Designing a nanobody against a Mycobacterium marinum AbiEi family antitoxin

The target is a type IV toxin-antitoxin system AbiEi family antitoxin domain-containing protein from Mycobacterium marinum, possibly a single domain of it: MNANSRPPCPHCGGWMDTQIADALRFVRQHGGAVRPAEVQEHLGASARKANEVLWTLAQRGLLARIGHGVYTADLALGRRFLLEQLERLTPA

The starting binder is a nanobody, numbered sequentially along its chain: QVQLVESGGGLVQAGGSLRLSCAASGFIPGLQIYAWYRQAPGKEREWVAAIIIDIDITKYADSVKGRFTISRDNAKNTVYLQMNSLKPEDTAVYYCYVLDGDRYWGQGTQVTVSA

Modelled complex:
């Protein structure tokens, strides 16, 4: 369904919560790392909107960022990624 | 949009203490690394301390272990570096660094430790 065919209410969470819920389900079912373009295609939305949805999910602690424009619903993977990055910071 | 603001630097005598703050705006609560780096004049920037937010795992450079403590304030989205038993060798510009999938640097705060 094209998100532009249902105007969102900017002051309520109805349409935005539906997109957010749909994107979360998609990322969870994907099983791996996801980029904004994949979410954009799934939602039928603009690149800007896909980025906003992913940012919102990460803000809510439901996704982890594991690179520039790379997200996962696997929070344990996110923690392992950060532990690995922490080890790399030590030689600096 | 994303902004790191360091504060708390200044002039202090050897043996003294300072607490640096790094206030982050535009960042999302969750899994992030905050780190402090420092750079003395004519030297390469070096890592000092790091913390993984939410799980509070910390790591320190050997030169500061036992003297410096990195911590966070859950309510203020702020990370601190408590610096005790300061030495002239600790004189540097201290930079806040954040990794949350992207890498961000603050503008730095000067710490000067006089003999």
């Amino acid at each position: 369904m094209n998100a532009n065919s249902r105007p969102p209410c900017p002051h309520c969470g109805g349409w935005m919560d539906t997109q957010i819920a749909d994107a979360l389900r998609f990322v969870r079912q994907h099983g791996g790392a996801v980029r904004p373009a994949e979410v954009q295609e799934h939602l039928g939305a603009s690149a800007r909107k896909a980025n906003e949805v992913l940012w919102t999910l990460a803000q809510r602690g439901l996704l982890a960022r594991i690179g520039h424009g790379v997200y996962t619903a696997d929070l344990a993977l996110g923690r392992r990624f950060l532990l690995e990055q922490l080890e790399r910071l030590t030689p600096a | 949009q994303v902004q790191l603001v360091e504060s708390g630097g200044g002039l202090v005598q050897a043996g003294g203490s300072l607490r640096l703050s790094c206030a982050a705006s535009g960042f999302i609560p969750g899994l992030q690394i905050y780190a402090w780096y420092r750079q003395a004049p004519g030297k390469e920037r070096e890592w000092v301390a790091a913390i993984i937010i939410d799980i509070d795992i910390t790591k320190y450079a050997d030169s500061v272990k036992g003297r410096f403590t990195i911590s966070r304030d859950n309510a203020k989205n702020t990370v601190y570096l408590q610096m005790n038993s300061l030495k002239p060798e600790d004189t540097a510009v201290y930079y806040c660094y954040v990794l949350d999938g992207d890498r961000y640097w603050g503008q730095g705060t000067q710490v000067t430790v006089s003999a």

All structures and verdicts on binding here come from computed predictions of the interface, not from measurement.

Step 1. What happens with tyrosine in place of Ala35, in the binder's CDR1? Prediction: The replacement is expected to hurt, so the starting design remains the incumbent, the best so far. Ala35 only grazes target Leu89, and the variant cannot be placed reliably on the target. There may be too little room for a ring.

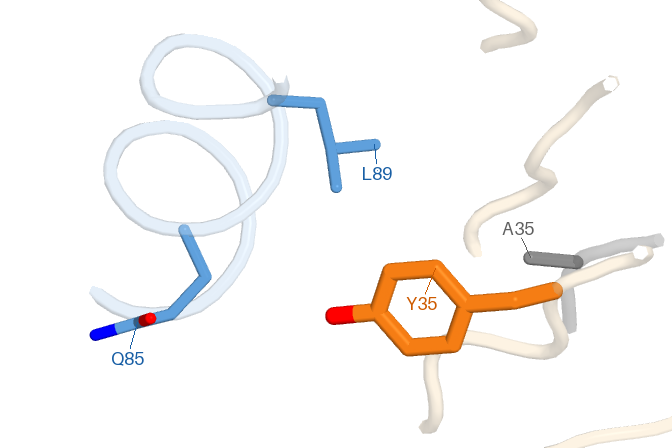
Tyrosine in place of Ala35 near target Gln85 and Leu89, with the old side chain gray, the new one orange and target residues blue. These views use one predicted model apiece and draw its polar contacts as dashes; the text follows the consensus of the predictions, so the two can differ.

Step 2. How does CDR1 take valine in place of Pro29 and lysine in place of Ile33? Prediction: The variant is far less likely to bind, by the model, and is dropped. Pro29 just brushes target Ala58 and Gln59, whereas Ile33 rests against Leu82, Gln85 and Leu86 on a target helix. No dependable pose emerges. Burying a charge among those leucines is a plausible cost, though neither replacement is tested alone.

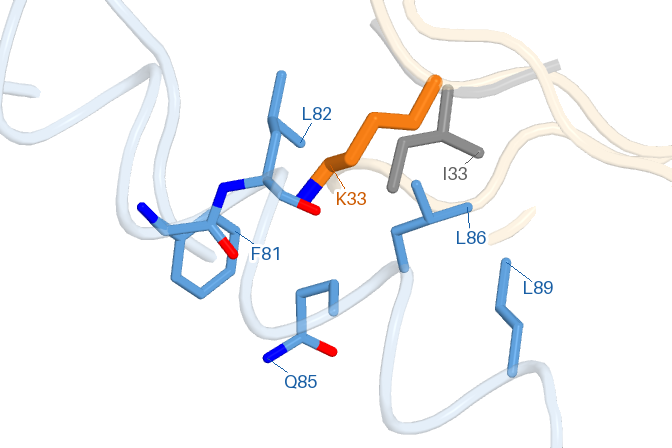
Lysine in place of Ile33, overlaid on the earlier pose, near target Leu82, Gln85 and Leu86.

Step 3. What comes of arginine in place of Gly26, histidine in place of Leu99 and lysine in place of Asp102? Prediction: Together they are predicted to be deleterious. In the incumbent, Gly26 skims target Trp55, Leu99 leans on target Gln85, and Asp102 forms a salt bridge with target Arg65 and a hydrogen bond with target His68. The variant's placement is uncertain, but a lysine facing Arg65 could turn attraction into repulsion.

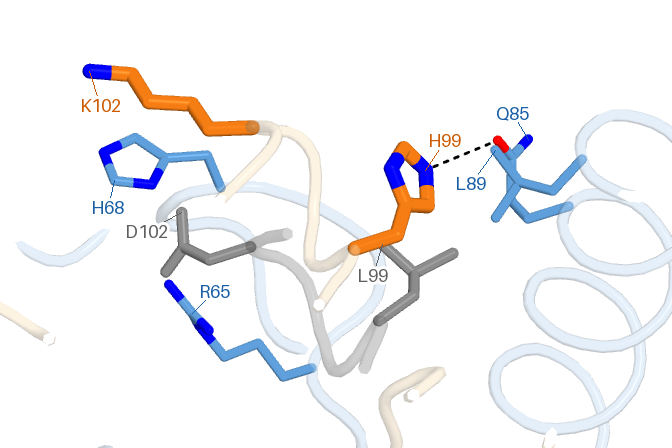
Histidine in place of Leu99 and lysine in place of Asp102, with target Arg65, His68 and Gln85.

Step 4. What about serine in place of Ile33, with alanine in place of Tyr104 in CDR3? Prediction: The pair is expected to hurt badly, and no trustworthy pose is found. Tyr104 hardly meets target Arg65, so suspicion falls more on position 33, where a small polar serine would cover less of target Leu82 and Leu86.

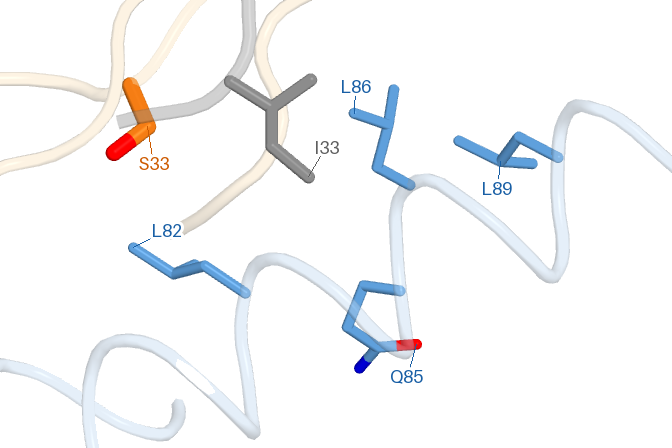
Serine in place of Ile33, with target Leu82, Gln85, Leu86 and Leu89.

Step 5. How does the binder fare with leucine in place of Ile52, in CDR2, and aspartate in place of Leu99? Prediction: It is less likely to bind, by the model. Ile52 nestles against target Leu82, Leu83 and Leu86. Leucine keeps the hydrophobicity but branches differently, while aspartate puts a charge where Leu99 meets target Gln85. With the new pose unresolved, either could be responsible.

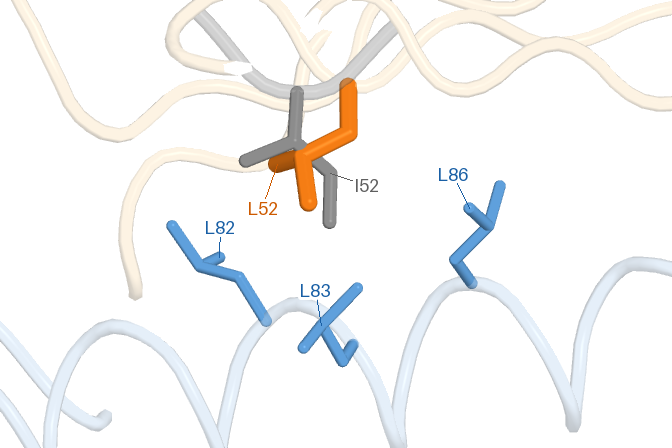
Leucine in place of Ile52, beside target Leu82, Leu83 and Leu86.

Step 6. What does phenylalanine in place of Leu31 do in CDR1? Prediction: It is predicted to be neutral, and the incumbent stays. Leu31 packs against target Leu82; the ring also reaches target Ala64, Leu75 and Arg79, and binder Asp54 gains a salt bridge with that arginine. The site appears roomy, but the extra contact brings no evident benefit.

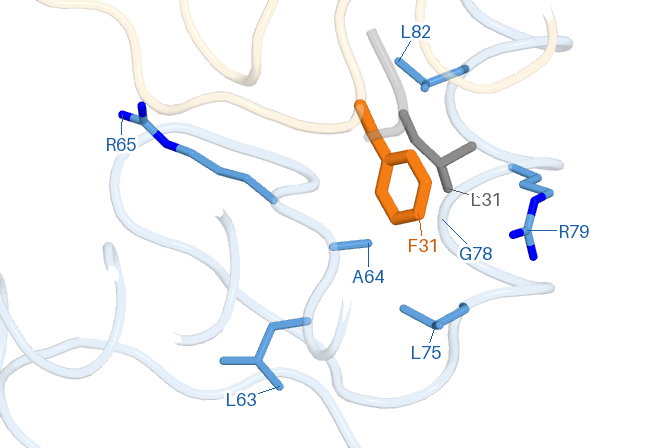
Phenylalanine in place of Leu31, among target Ala64, Leu75, Arg79 and Leu82.

Step 7. And leucine in place of Ile57, in CDR2? Prediction: The model finds binding about as likely as before, so the replacement is not kept. Both side chains only skirt target Leu83 and Leu86, which may be why their shape matters little. Elsewhere, binder Tyr37 gains a hydrogen bond to the backbone of target Leu89.

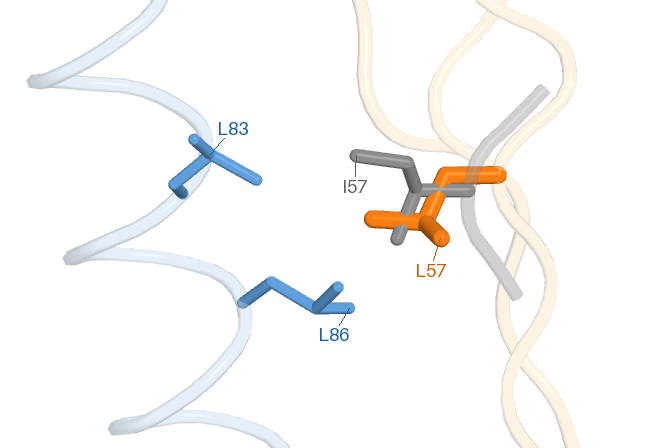
Leucine in place of Ile57, near target Leu83 and Leu86.

Step 8. What follows from asparagine in place of Lys59 and threonine in place of Gly101? Prediction: The combination is predicted to be strongly deleterious, and its pose is unreliable. Lys59, in CDR2, lies along target Leu86, pairs its charge with Glu87 and hydrogen-bonds to Thr90; asparagine is shorter and uncharged. Gly101, in CDR3, lightly touches target Arg65, Gly67 and His68, where threonine might crowd the loop. The two effects cannot be separated.

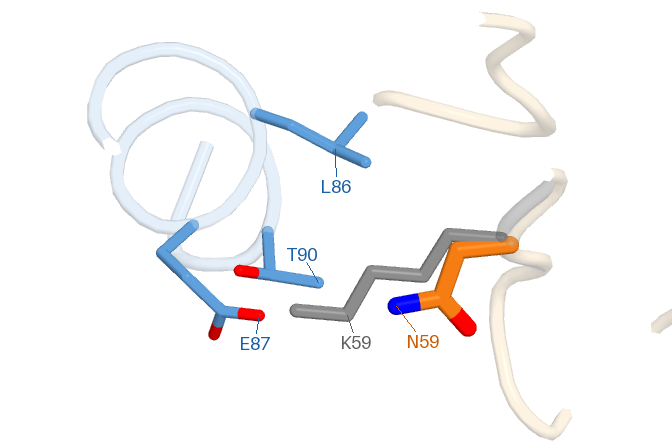
Asparagine in place of Lys59, overlaid on the earlier pose, with target Leu86, Glu87 and Thr90.

Step 9. How does CDR3 respond to asparagine in place of Leu99 and tryptophan in place of Asp102? Prediction: These are expected to hurt, and the variant has no well-defined position on the target. Tryptophan cannot reproduce the salt bridge to target Arg65, and asparagine offers target Gln85 less nonpolar surface. Either loss may contribute.

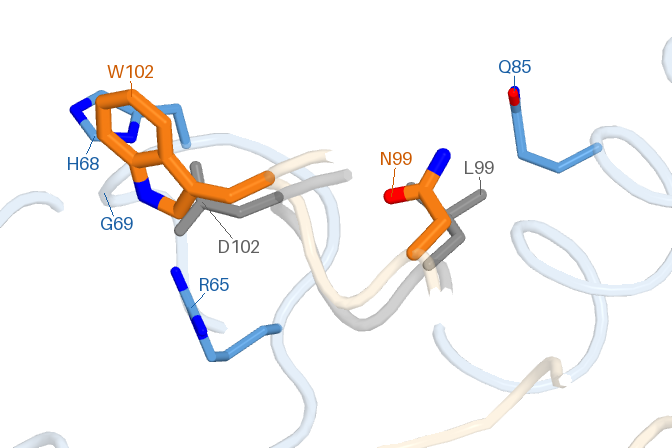
Asparagine in place of Leu99 and tryptophan in place of Asp102, overlaid on the earlier pose, near target Arg65, His68 and Gln85.

Step 10. What is the effect of tyrosine in place of Leu31 and valine in place of Ile57? Prediction: The pair is expected to make little difference and is set aside. Tyrosine keeps target Leu82 and adds Ala64, Leu75, Gly78 and Arg79, while Val57 and binder Ile55 settle against target Leu83. As in step 6, a broader footprint earns no predicted advantage.

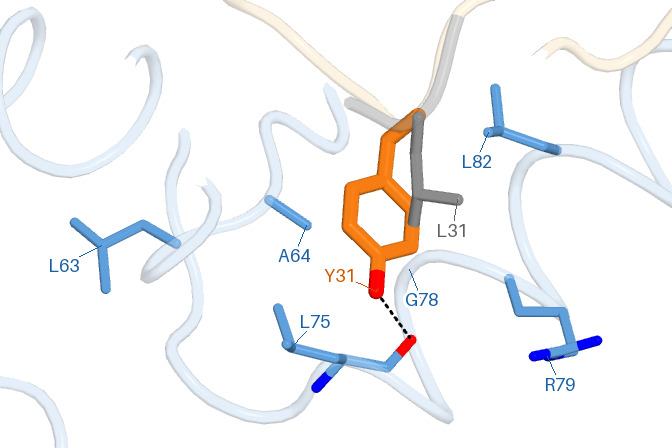
Tyrosine in place of Leu31, among target Ala64, Leu75, Gly78, Arg79 and Leu82.

Step 11. What happens with leucine in place of Tyr97, in CDR3? Prediction: The replacement is predicted to be neutral, leaving the incumbent unchanged. Both residues pack against target Leu89, suggesting that nonpolar contact is enough here, without a ring or hydroxyl.

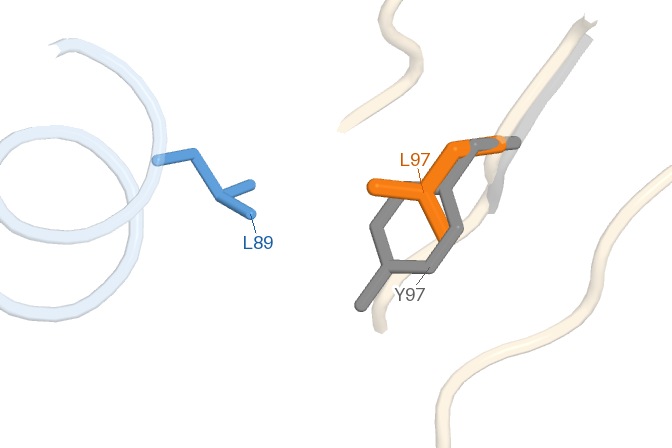
Leucine in place of Tyr97, beside target Leu89.

Step 12. What does serine in place of Pro29 do? Prediction: This design is far more likely to bind, by the model, and becomes the incumbent. Where proline only brushed the target, serine sits against Ala58. Binder Gly30 gains a backbone-to-backbone hydrogen bond with that alanine, and binder Gln1 and Phe27 now rest on target Trp55. Binder Ile28 leaves target Gln59, and Lys59 of the binder loses its hydrogen bond to target Thr90. Removing proline's rigid ring may let CDR1 fit this helix more closely.

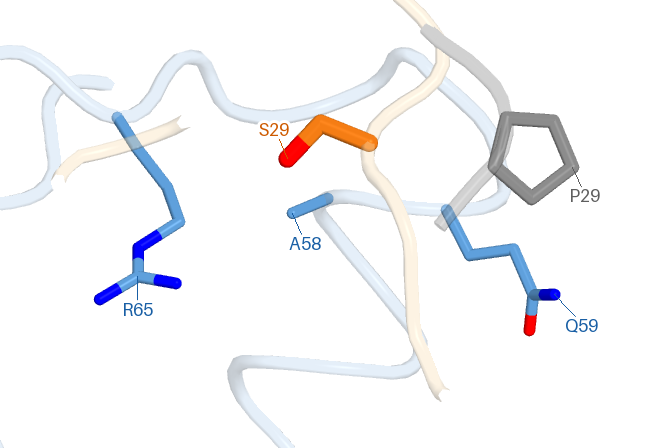
Serine in place of Pro29, with the old binder overlaid on the new pose, near target Ala58 and Gln59.

Step 13. How does this incumbent take phenylalanine in place of Leu99? Prediction: The replacement is expected to hurt severely and is not kept. The ring retains target Gln85 and adds Phe81 and Leu82, and binder Lys59 regains its bond to target Thr90. However, three binder-to-target contacts vanish: Gly30 to Ala58, Trp47 to Leu89 and Asp54 to Arg79. In this sequence, the ring may shift the binder's seating.

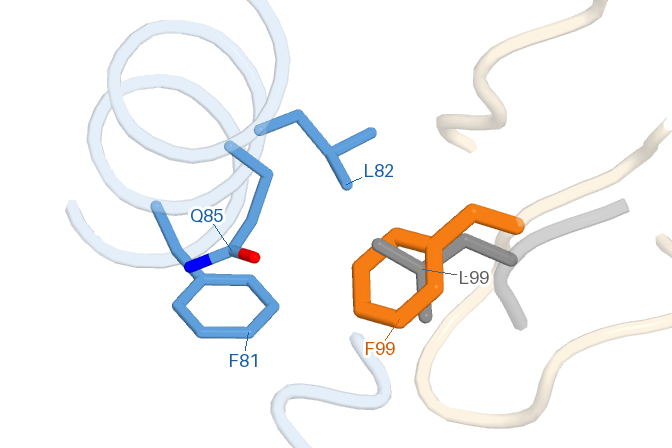
Phenylalanine in place of Leu99, with target Phe81, Leu82 and Gln85.

Step 14. What about serine in place of Gly101? Prediction: Binding becomes much less likely, by the model. In the incumbent, Gly101 makes a backbone-to-backbone hydrogen bond with target His68, which serine scarcely reaches. Binder Gln1, Trp47 and Asp54 also lose contacts, although Tyr37 and Lys59 gain hydrogen bonds. The loop may need glycine's flexibility or small size to make this backbone pairing.

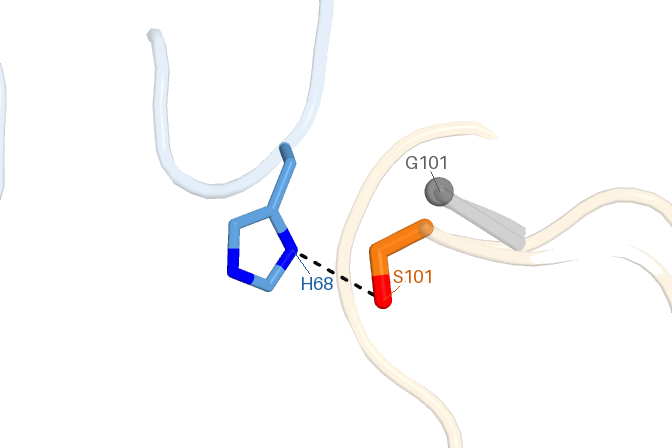
Serine in place of Gly101, with the old binder overlaid on the new pose, beside target His68.

Step 15. What comes of glutamate in place of Leu31, phenylalanine in place of Tyr97 and glutamate in place of Gly101? Prediction: The trio is predicted to be highly deleterious. Glu31 keeps target Leu82 but loses Gly78 and Arg79, while Phe97 packs more closely on target Leu89. Glu101 meets target Arg65, His68 and Gly69, yet lacks glycine's backbone bond to His68. The binder's contacts from Ser29 and Gly30 to target Ala58 disappear too. New hydrogen bonds near the target's C-terminus apparently do not compensate, and no single replacement can be blamed.

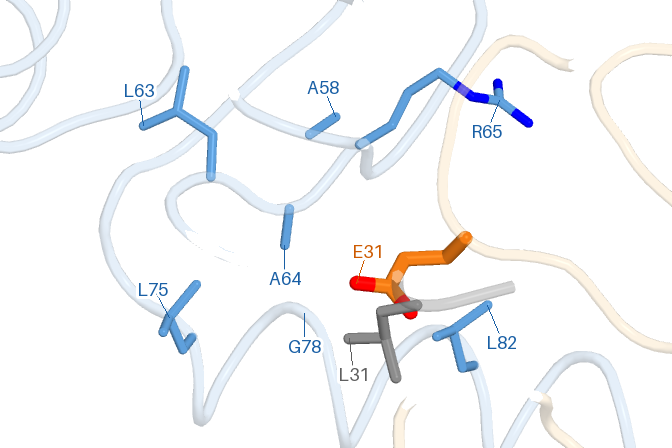
Glutamate in place of Leu31, near target Ala58, Gly78 and Leu82.

Step 16. How does CDR1 fare with arginine in place of Gly30 and histidine in place of Gln32? Prediction: The pair is expected to help, and both enter the incumbent. Arg30 preserves the backbone bond to target Ala58 and extends onto target Arg60 and Gly61. His32, like glutamine, only grazes target Leu82, and binder Asp54 loses its salt bridge. The arginine's reach is a plausible explanation, but it is not tested alone.

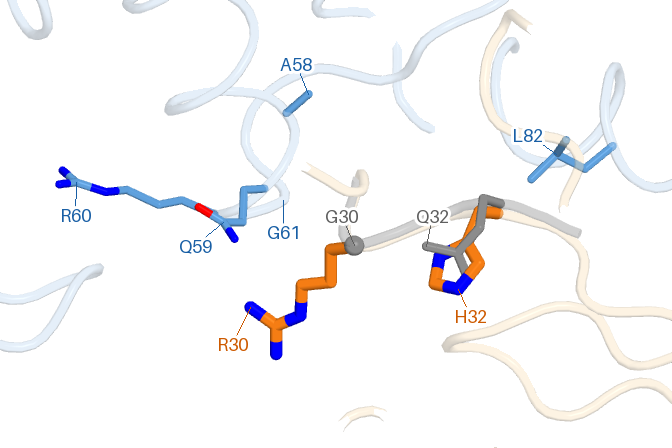
Arginine in place of Gly30 and histidine in place of Gln32, with target Ala58, Arg60, Gly61 and Leu82.

Step 17. What follows from lysine in place of Tyr34, phenylalanine in place of Leu99 and glutamate in place of Arg103? Prediction: The set is predicted to be beneficial, and all three are carried forward. Positions 34 and 103 make no lasting target contact before or after. Phe99 again spans target Phe81, Leu82 and Gln85. Binder Tyr37 and Trp47 gain hydrogen bonds to the backbones of target Leu89 and Pro91 respectively, while binder Leu31 leaves target Gly78. Since phenylalanine alone fared badly in step 13, its effect seems to depend on the surrounding sequence, in a way the contacts do not settle.

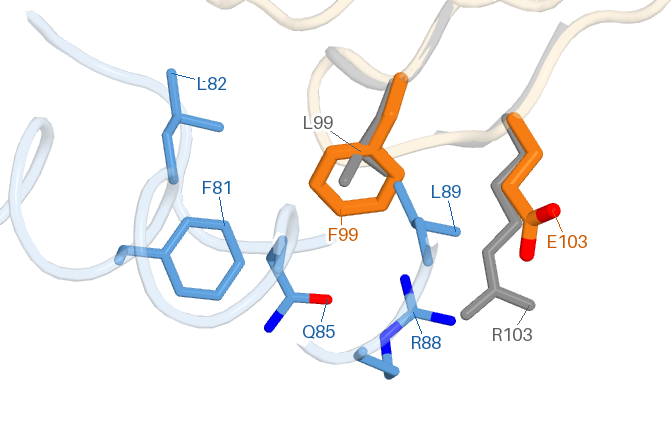
Phenylalanine in place of Leu99 and glutamate in place of Arg103, with target Phe81, Leu82, Gln85 and Arg88.

Step 18. What is the effect of lysine in place of Arg30 and leucine in place of Asp102? Prediction: The variant is less likely to bind, by the model, so the incumbent stands. Lysine keeps most of arginine's contacts, except a hydrogen bond to the backbone of target Arg60. Leu102 still lies against target Arg65 and His68, but without the salt bridge or hydrogen bond, and binder Asp100 and Gly101 lose their backbone bonds to those same residues. Packing alone seems a poor substitute for these polar links.

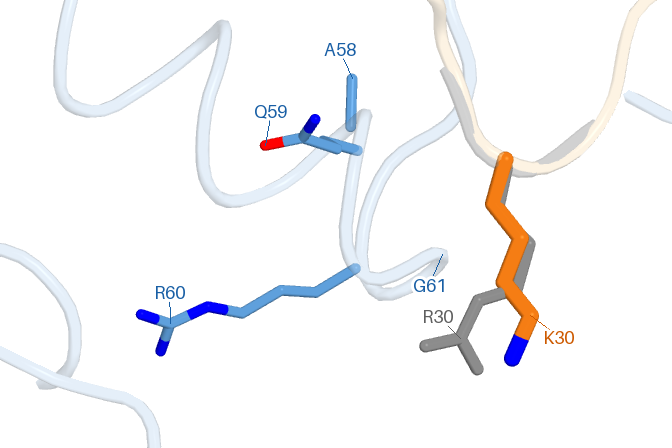
Lysine in place of Arg30, near target Ala58, Arg60 and Gly61.

Step 19. What happens with asparagine in place of Tyr97 and glutamate in place of Asp102? Prediction: Together they are expected to hurt and are not kept. Glu102 preserves the bonds to target Arg65 and His68 and adds one to the backbone of target Gly69. Asn97, however, loses target Leu89, as do binder Ile33 and Tyr37. Binder Trp47 trades its bond to target Pro91 for packing on Leu89, and binder Ser29 and Ile57 gain contacts. The disruption around Leu89 looks the likelier cost, though neither replacement is isolated.

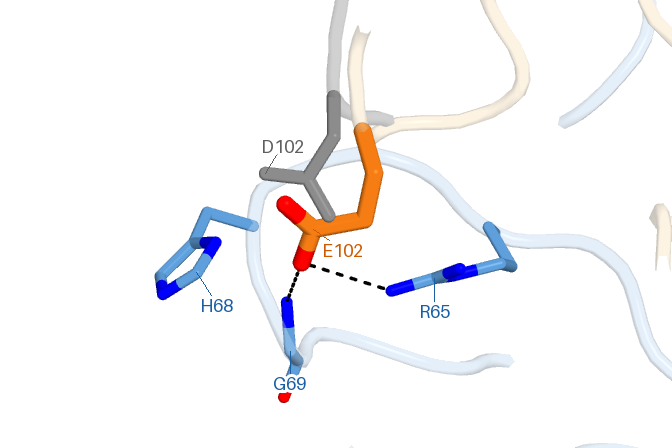
Glutamate in place of Asp102, with target Arg65, His68 and Gly69.

The best design is the incumbent from step 17, carrying Ser29, Arg30, His32, Lys34, Phe99 and Glu103. Its modelled interface is confident, and it is predicted to be far more likely to bind than the start.

Its sequence is: QVQLVESGGGLVQAGGSLRLSCAASGFISRLHIKAWYRQAPGKEREWVAAIIIDIDITKYADSVKGRFTISRDNAKNTVYLQMNSLKPEDTAVYYCYVFDGDEYWGQGTQVTVSA

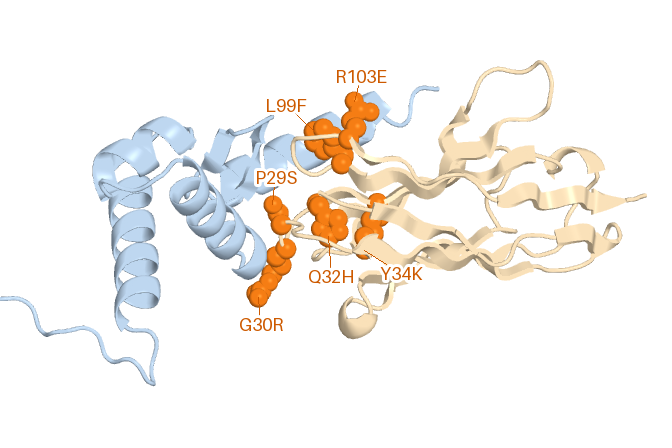
The whole final complex, with the target pale blue, the binder pale orange and side chains that differ from the start as orange spheres.

What does this target want? The predictions favor hydrophobic cover for its helix bearing Leu82, Leu83, Leu86 and Leu89, supplied by binder Leu31, Ile33, Ile52 and Tyr97. Position 31 also accepts aromatic rings and position 97 accepts leucine, while Phe99 is favored only in company with other replacements. Binder Lys59 supplies a long, positive partner for target Glu87, and framework Tyr37 and Trp47 bond to the nearby target backbone.

Along target Trp55 to Gly61, the predictions favor serine over proline at binder position 29, with Phe27 on the tryptophan and Arg30 reaching the target backbone. At target Arg65 and His68, they favor glycine at binder position 101 and an acidic side chain at 102.

They disfavor tyrosine at 35 and a side chain at 101. Polar or charged residues at 33, 97 or 99, and loss of the charge at 59 or 102, also look best avoided, though that evidence comes only from combined replacements. Extra contact at one position is no assurance of a predicted gain, especially when backbone hydrogen bonds are lost elsewhere.